Reshaping an antibody interface with HPr

The surface that this antibody Fv covers on the bacterial phosphocarrier protein HPr spans neighboring helices and their adjoining loops, mixing exposed leucines with charged and polar side chains. Every structure and binding effect described here is computed rather than measured.

Target sequence: MHQRTVAVGSRSGLHARPASLFVKAATQQPVKVTIGRDGESAVDARSLLSVLALGALHGESVVLTAEGDGAEAAVEELATLLLRDLDATP

Starting design: VH: QVQLVQSGAEVKKPGSSVKVSCKASGGDFGFYRTHWVRQAPGQGLEWMGGIMAYLGTTDYNQRFKGRVTITADESTSTAYMELSSLRSEDTAVYYCARMPQPGGDEADSDYWGQGTLVTVSS VL: DIVMTQTPLSLSVTPGQPASISCRSSQSRVNSDGITYLHWYLQKPGQSPQLLIYFVSNRASGVPDRFSGSGSGTDFTLKISRVEAEDVGVYYCMQQVGFRYTFGQGTKLEIK

The prefixes H: and L: mark the binder's heavy and light chains, each numbered sequentially. Unprefixed residues belong to HPr.

Trial 1 makes H:Arg33→Ile/H:Leu55→Ile/L:Asp33→Thr. H:Arg33 forms a salt bridge with Glu77, H:Leu55 rests against Glu77, Thr80 and Arg84, and L:Asp33 touches Lys32 and pairs with Arg46. In this variant, predicted binding is far weaker than in the starting design, which remains the running best. The variant cannot be placed reliably on HPr, plausibly because two charge pairs disappear together.

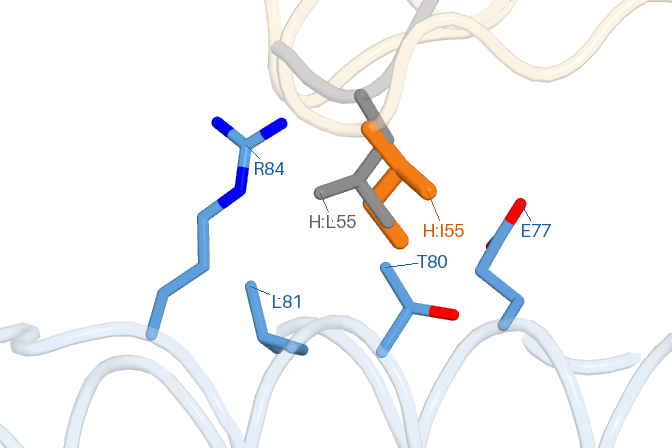
H:Leu55→Ile is overlaid on the earlier pose near Glu77, Thr80, Leu81 and Arg84, with the old side chain gray, the new one orange and target residues blue. Each close-up shows one of several predicted models, with close polar atoms joined by dashes; some don't hold up in repeat predictions, and the text doesn't count them.

Trial 2 makes H:Tyr54→Leu/H:Pro102→Asn. The tyrosine lies against Leu81, Arg84, Leu86 and Thr89, and the proline against Gln28. Computationally, this binder compares very unfavorably with the running best. H:Asn102 gains hydrogen bonds to the Thr27 and Gln29 backbone, but H:Leu54 keeps only a backbone hydrogen bond to Arg84. Losing the ring's broad packing probably outweighs the gains.

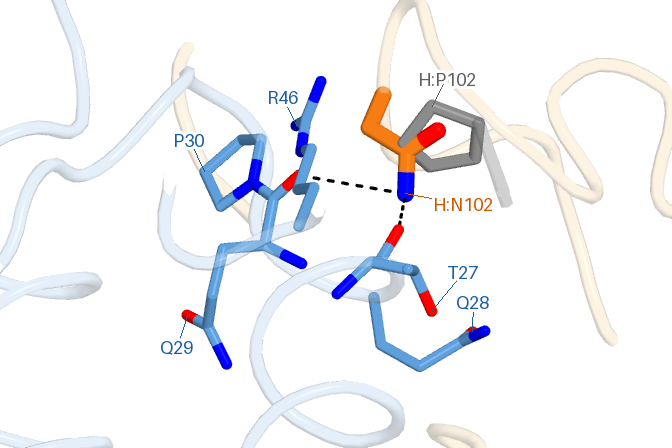
H:Pro102→Asn is shown with Thr27, Gln28, Gln29 and Pro30.

Trial 3, H:Tyr54→Ile/L:Asp33→Met, replaces that same ring and the partner of Arg46. With these mutations installed, the binder is expected to prove far inferior. No dependable binding geometry emerges, perhaps because aliphatic side chains supply neither a flat aromatic face nor a negative charge.

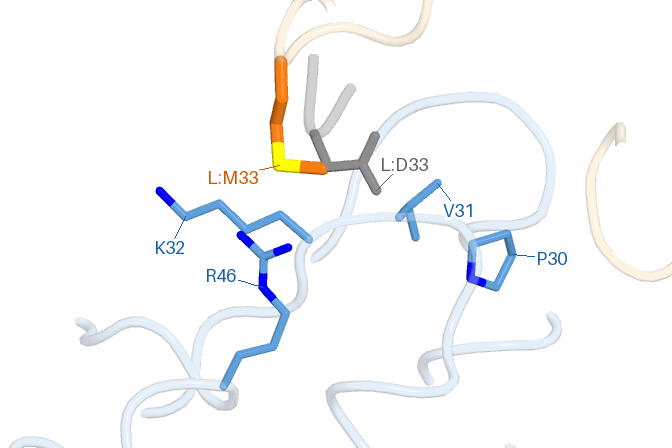
L:Asp33→Met is shown with Lys32 and Arg46.

Trial 4 makes H:Tyr32→Phe/L:Asp33→Glu, removing a hydroxyl from a residue hydrogen-bonded to Lys24 and lengthening the acid beside Arg46. The change seems to hurt predicted binding. H:Phe32 touches Lys24 and Gln28 without the hydrogen bond, while L:Glu33 keeps the salt bridge but no longer packs against Arg46. Either loss could be responsible.

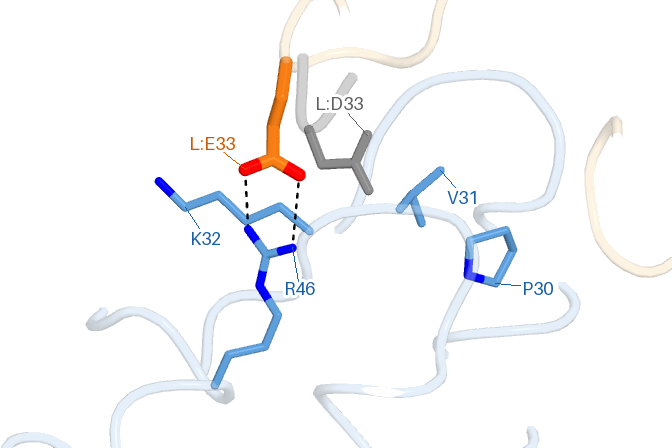
L:Asp33→Glu is shown with Lys32 and Arg46.

Trial 5 makes H:Phe31→Tyr/L:Gly98→Met. The phenylalanine contacts Leu21, Ala25 and Leu81, while the glycine only grazes Pro30, Asp69 and Gly70. Taken together, the mutations appear roughly binding-neutral in the model. H:Tyr31 stays among the leucines and L:Met98 meets Pro30 and Gly70, but light-chain contacts with Glu67, Asp69 and Ala73 lapse, possibly cancelling any benefit.

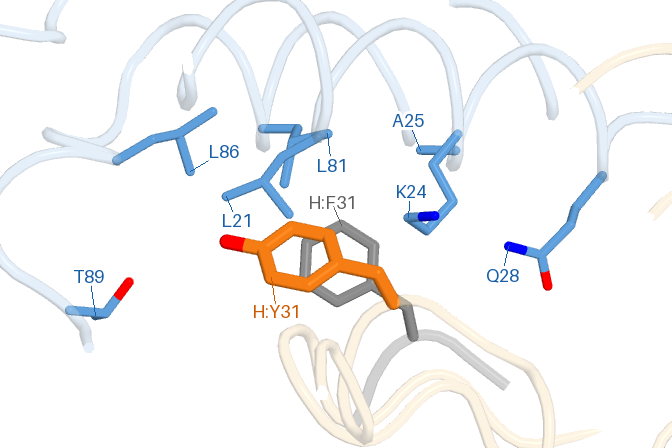
H:Phe31→Tyr is shown with Leu21, Gln28, Leu81 and Leu86.

Trial 6, L:Val97→Asn, alters a residue lying against Asp69. Per the model, it probably boosts affinity, and the variant becomes the running best. The asparagine still touches Asp69, which gains a salt bridge with L:Arg29 and a hydrogen bond from L:Asn31 to its backbone. An amide likely suits this acidic loop better than a hydrophobic branch, letting its neighbors engage.

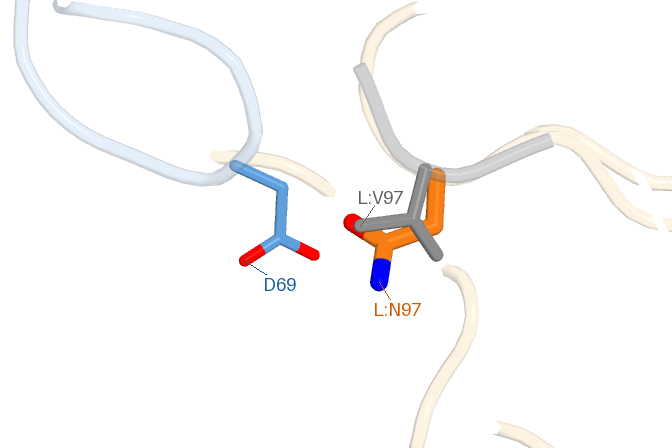
L:Val97→Asn is shown with Asp69.

Trial 7 makes H:Tyr32→Phe/H:Gln101→Met/L:Asn31→Asp. The tyrosine bonds to Lys24, the glutamine touches Gln28, and the asparagine hydrogen-bonds to the Pro30 and Asp69 backbone. In this variant, the modelled association is far weaker than in the running best. H:Met101 spreads over Gln28, Gln29 and Pro30, but the other two positions lose their hydrogen bonds, and L:Asp31 sits near Asp69, where like charges presumably repel.

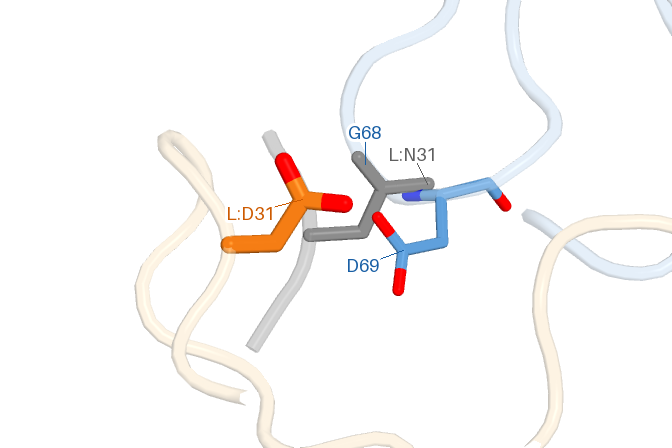
L:Asn31→Asp is shown near Gly68 and Asp69, with the old binder overlaid on the new pose.

Trial 8 makes H:Gln101→Met/L:Asn31→Asp, changing the same contacts with Gln28, Pro30 and Asp69 while sparing H:Tyr32. Computationally, it binds much less favorably than the running best, so the drop does not require the tyrosine mutation. H:Met101 touches Thr27 and Gln28, whereas L:Asp31 makes no lasting contact. Suspicion falls on the aspartate, which cannot donate hydrogen bonds as an amide does.

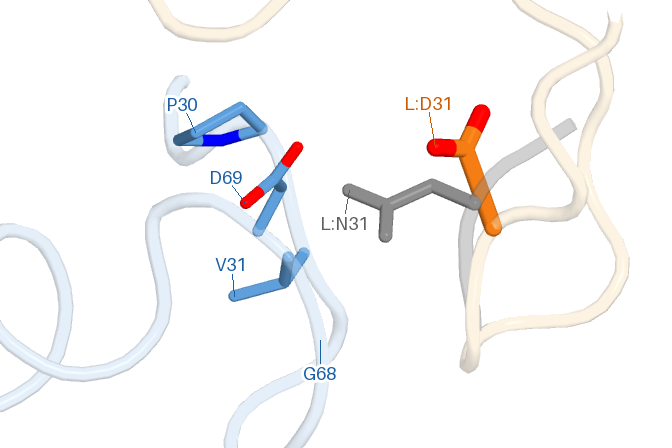
L:Asn31→Asp is shown with Pro30, Gly68 and Asp69.

Trial 9 makes H:Gln101→Met/L:Gln96→Tyr. The first glutamine rests on Gln28, and the second just brushes Pro30. With both installed, the binder is predicted to prove superior, and it becomes the running best. H:Met101 contacts Thr27 and Gln28, and L:Tyr96 packs against Pro30, a commonly favorable pairing of rings. Neither earns sole credit, but the methionine's presence here further implicates L:Asp31 in trial 8.

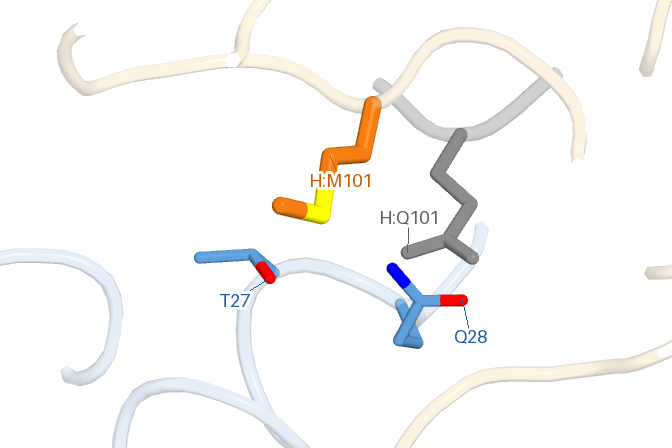
H:Gln101→Met is shown with Thr27 and Gln28.

Trial 10 makes H:Pro100→Ile/H:Met101→Thr/L:Gly98→Asn. The proline has no persistent target contact, the methionine touches Thr27 and Gln28, and the glycine skims Pro30, Asp69 and Gly70. The change seems to help predicted binding, and all three mutations are carried forward. H:Thr101 keeps both contacts, L:Asn98 takes over packing against Asp69 from L:Asn97, and H:Ile100 remains unengaged. These small differences do not clearly explain the gain.

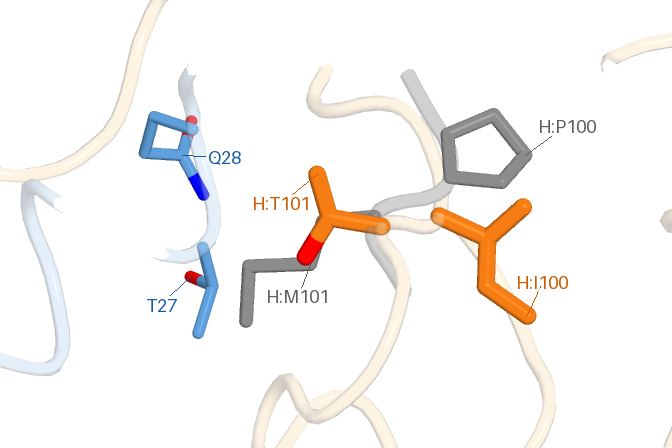
H:Met101→Thr and H:Pro100→Ile are shown with Thr27 and Gln28.

Trial 11 makes H:Met99→Ile/H:Thr101→Met/H:Ala107→Pro. Only the threonine consistently touches HPr, at Thr27 and Gln28. As a group, the mutations appear binding-neutral in the model and are not kept. H:Met101 retains Gln28 and the other two still make no stable contact, which may be why little changes.

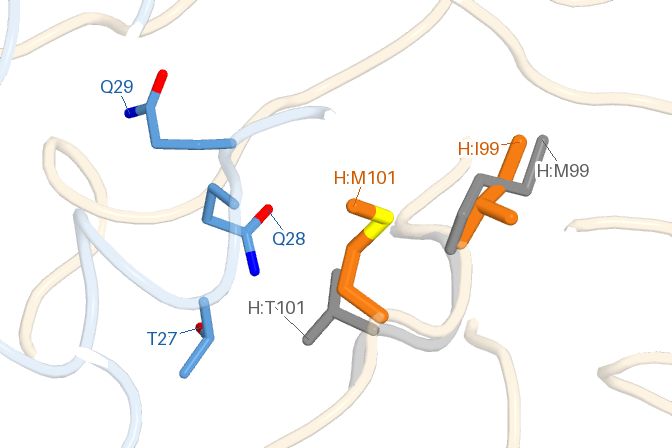
H:Thr101→Met and H:Met99→Ile are shown with Thr27, Gln28 and Gln29.

Trial 12 makes H:Tyr32→Phe/H:Met52→Phe/H:Met99→Ile. H:Tyr32 now only packs against Lys24, H:Met52 touches Leu81, and H:Met99 has no regular partner. Per the model, the set probably leaves affinity about unchanged, and the running best stands. H:Phe32 keeps Lys24, while H:Phe52 exchanges Leu81 for Ala25 and Glu77, apparently an even trade.

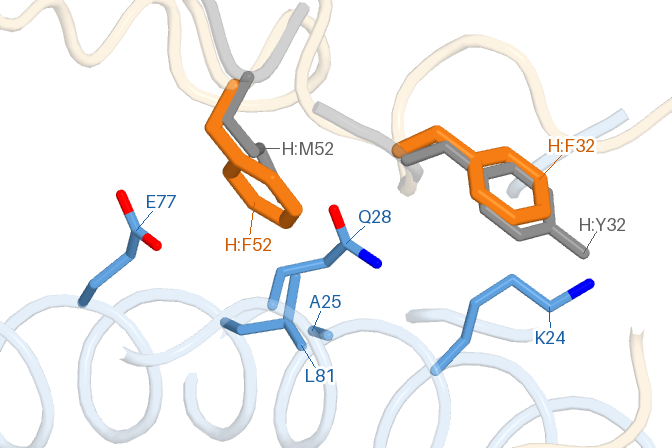
H:Met52→Phe and H:Tyr32→Phe are shown with Lys24, Ala25, Glu77 and Leu81.

Trial 13, L:Phe99→Tyr, adds a hydroxyl to a ring resting on Pro30 and Ala73. Taken on its own, it appears neutral for predicted binding and is not adopted. The tyrosine preserves that packing and hydrogen-bonds to Gln29 and the Ala74 backbone. Such bonds may merely repay the cost of stripping water from the hydroxyl.

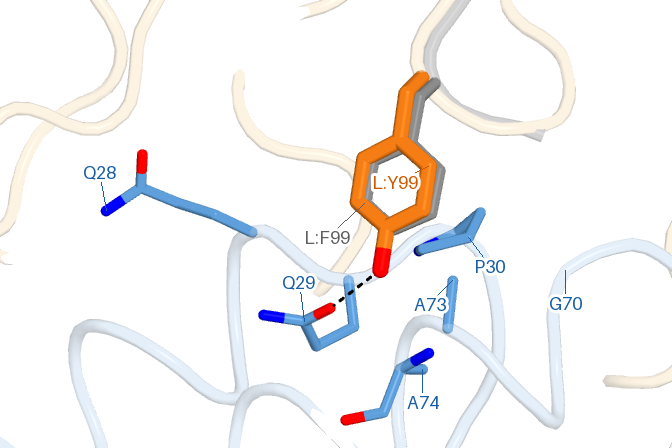
L:Phe99→Tyr is shown with Gln29, Pro30, Ala73 and Ala74.

Trial 14 makes H:Asp28→Gly/H:Arg33→Lys/H:Gly103→Glu. The aspartate pairs with Arg17 and Lys24, the arginine pairs with Glu77, and the glycine lightly touches Thr27 and Arg46. In this variant, computed binding is far weaker than in the running best. H:Gly28 disengages, H:Lys33 loses the Glu77 bridge despite keeping its charge, and H:Glu103 approaches the like-charged Asp44. Each could contribute.

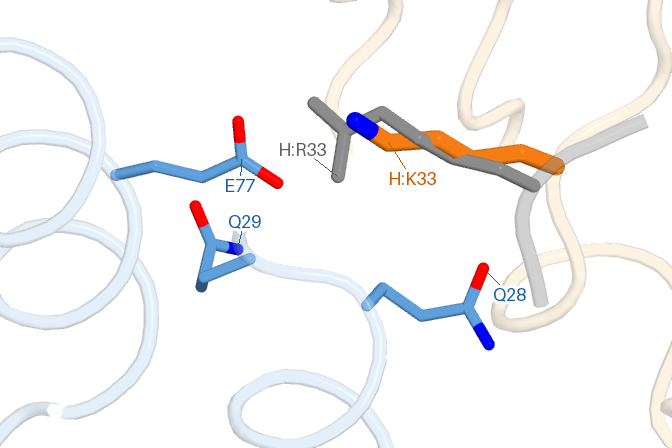
H:Arg33→Lys is shown with Gln28, Gln29 and Glu77.

Trial 15 makes H:Asp28→Tyr/H:Gly103→Tyr/L:Phe99→Tyr, replacing the partner of Arg17 and Lys24, the glycine near Arg46 and the ring on Pro30. Computationally, it binds comparably to the running best, which is retained. H:Tyr28 lies against Leu21 and Lys24, H:Tyr103 meets Arg46, and L:Tyr99 repeats its hydrogen bonds. Packing may compensate for the lost salt bridges.

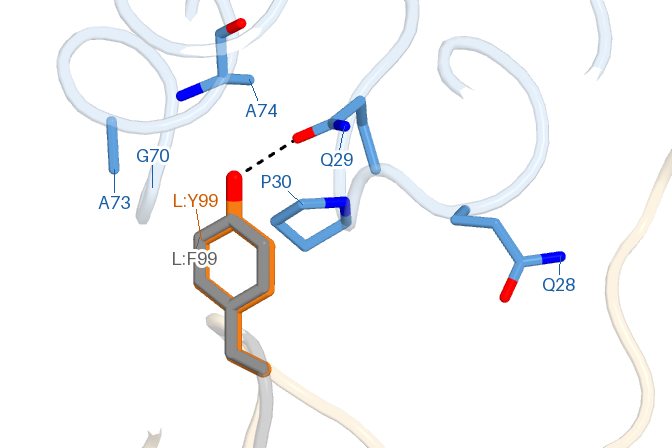
L:Phe99→Tyr is shown in this combination with Gln29, Pro30, Ala73 and Ala74.

The overall best is the trial 10 design, predicted to bind far better than the start. It carries H:Pro100→Ile/H:Gln101→Thr/L:Gln96→Tyr/L:Val97→Asn/L:Gly98→Asn.

Final design: VH: QVQLVQSGAEVKKPGSSVKVSCKASGGDFGFYRTHWVRQAPGQGLEWMGGIMAYLGTTDYNQRFKGRVTITADESTSTAYMELSSLRSEDTAVYYCARMITPGGDEADSDYWGQGTLVTVSS VL: DIVMTQTPLSLSVTPGQPASISCRSSQSRVNSDGITYLHWYLQKPGQSPQLLIYFVSNRASGVPDRFSGSGSGTDFTLKISRVEAEDVGVYYCMQYNNFRYTFGQGTKLEIK

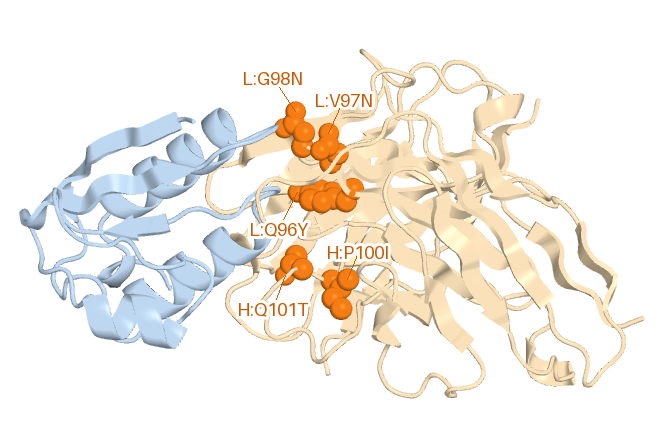
The final complex is shown with HPr pale blue, the binder pale orange and side chains that differ from the start as orange spheres.

Against this surface, the predictions favor aromatic rings at H:31 and H:54 over the patch formed by Leu21, Leu81 and Leu86, with H:Leu55 alongside. They favor arginine at H:33 for Glu77 and aspartate at L:33 for Arg46. Pro30 suits rings at L:96 and L:99, while the Asp69 loop suits neutral amides at L:31, L:97 and L:98. Among the gains, only that at L:97 is isolated, and most other preferences are inferred from combined mutations. H:101 accepts threonine or methionine, and L:99 phenylalanine or tyrosine. The predictions argue against aliphatic replacements for H:Tyr54, breaking the Glu77 and Arg46 charge pairs, and placing acids near Asp69 or Asp44.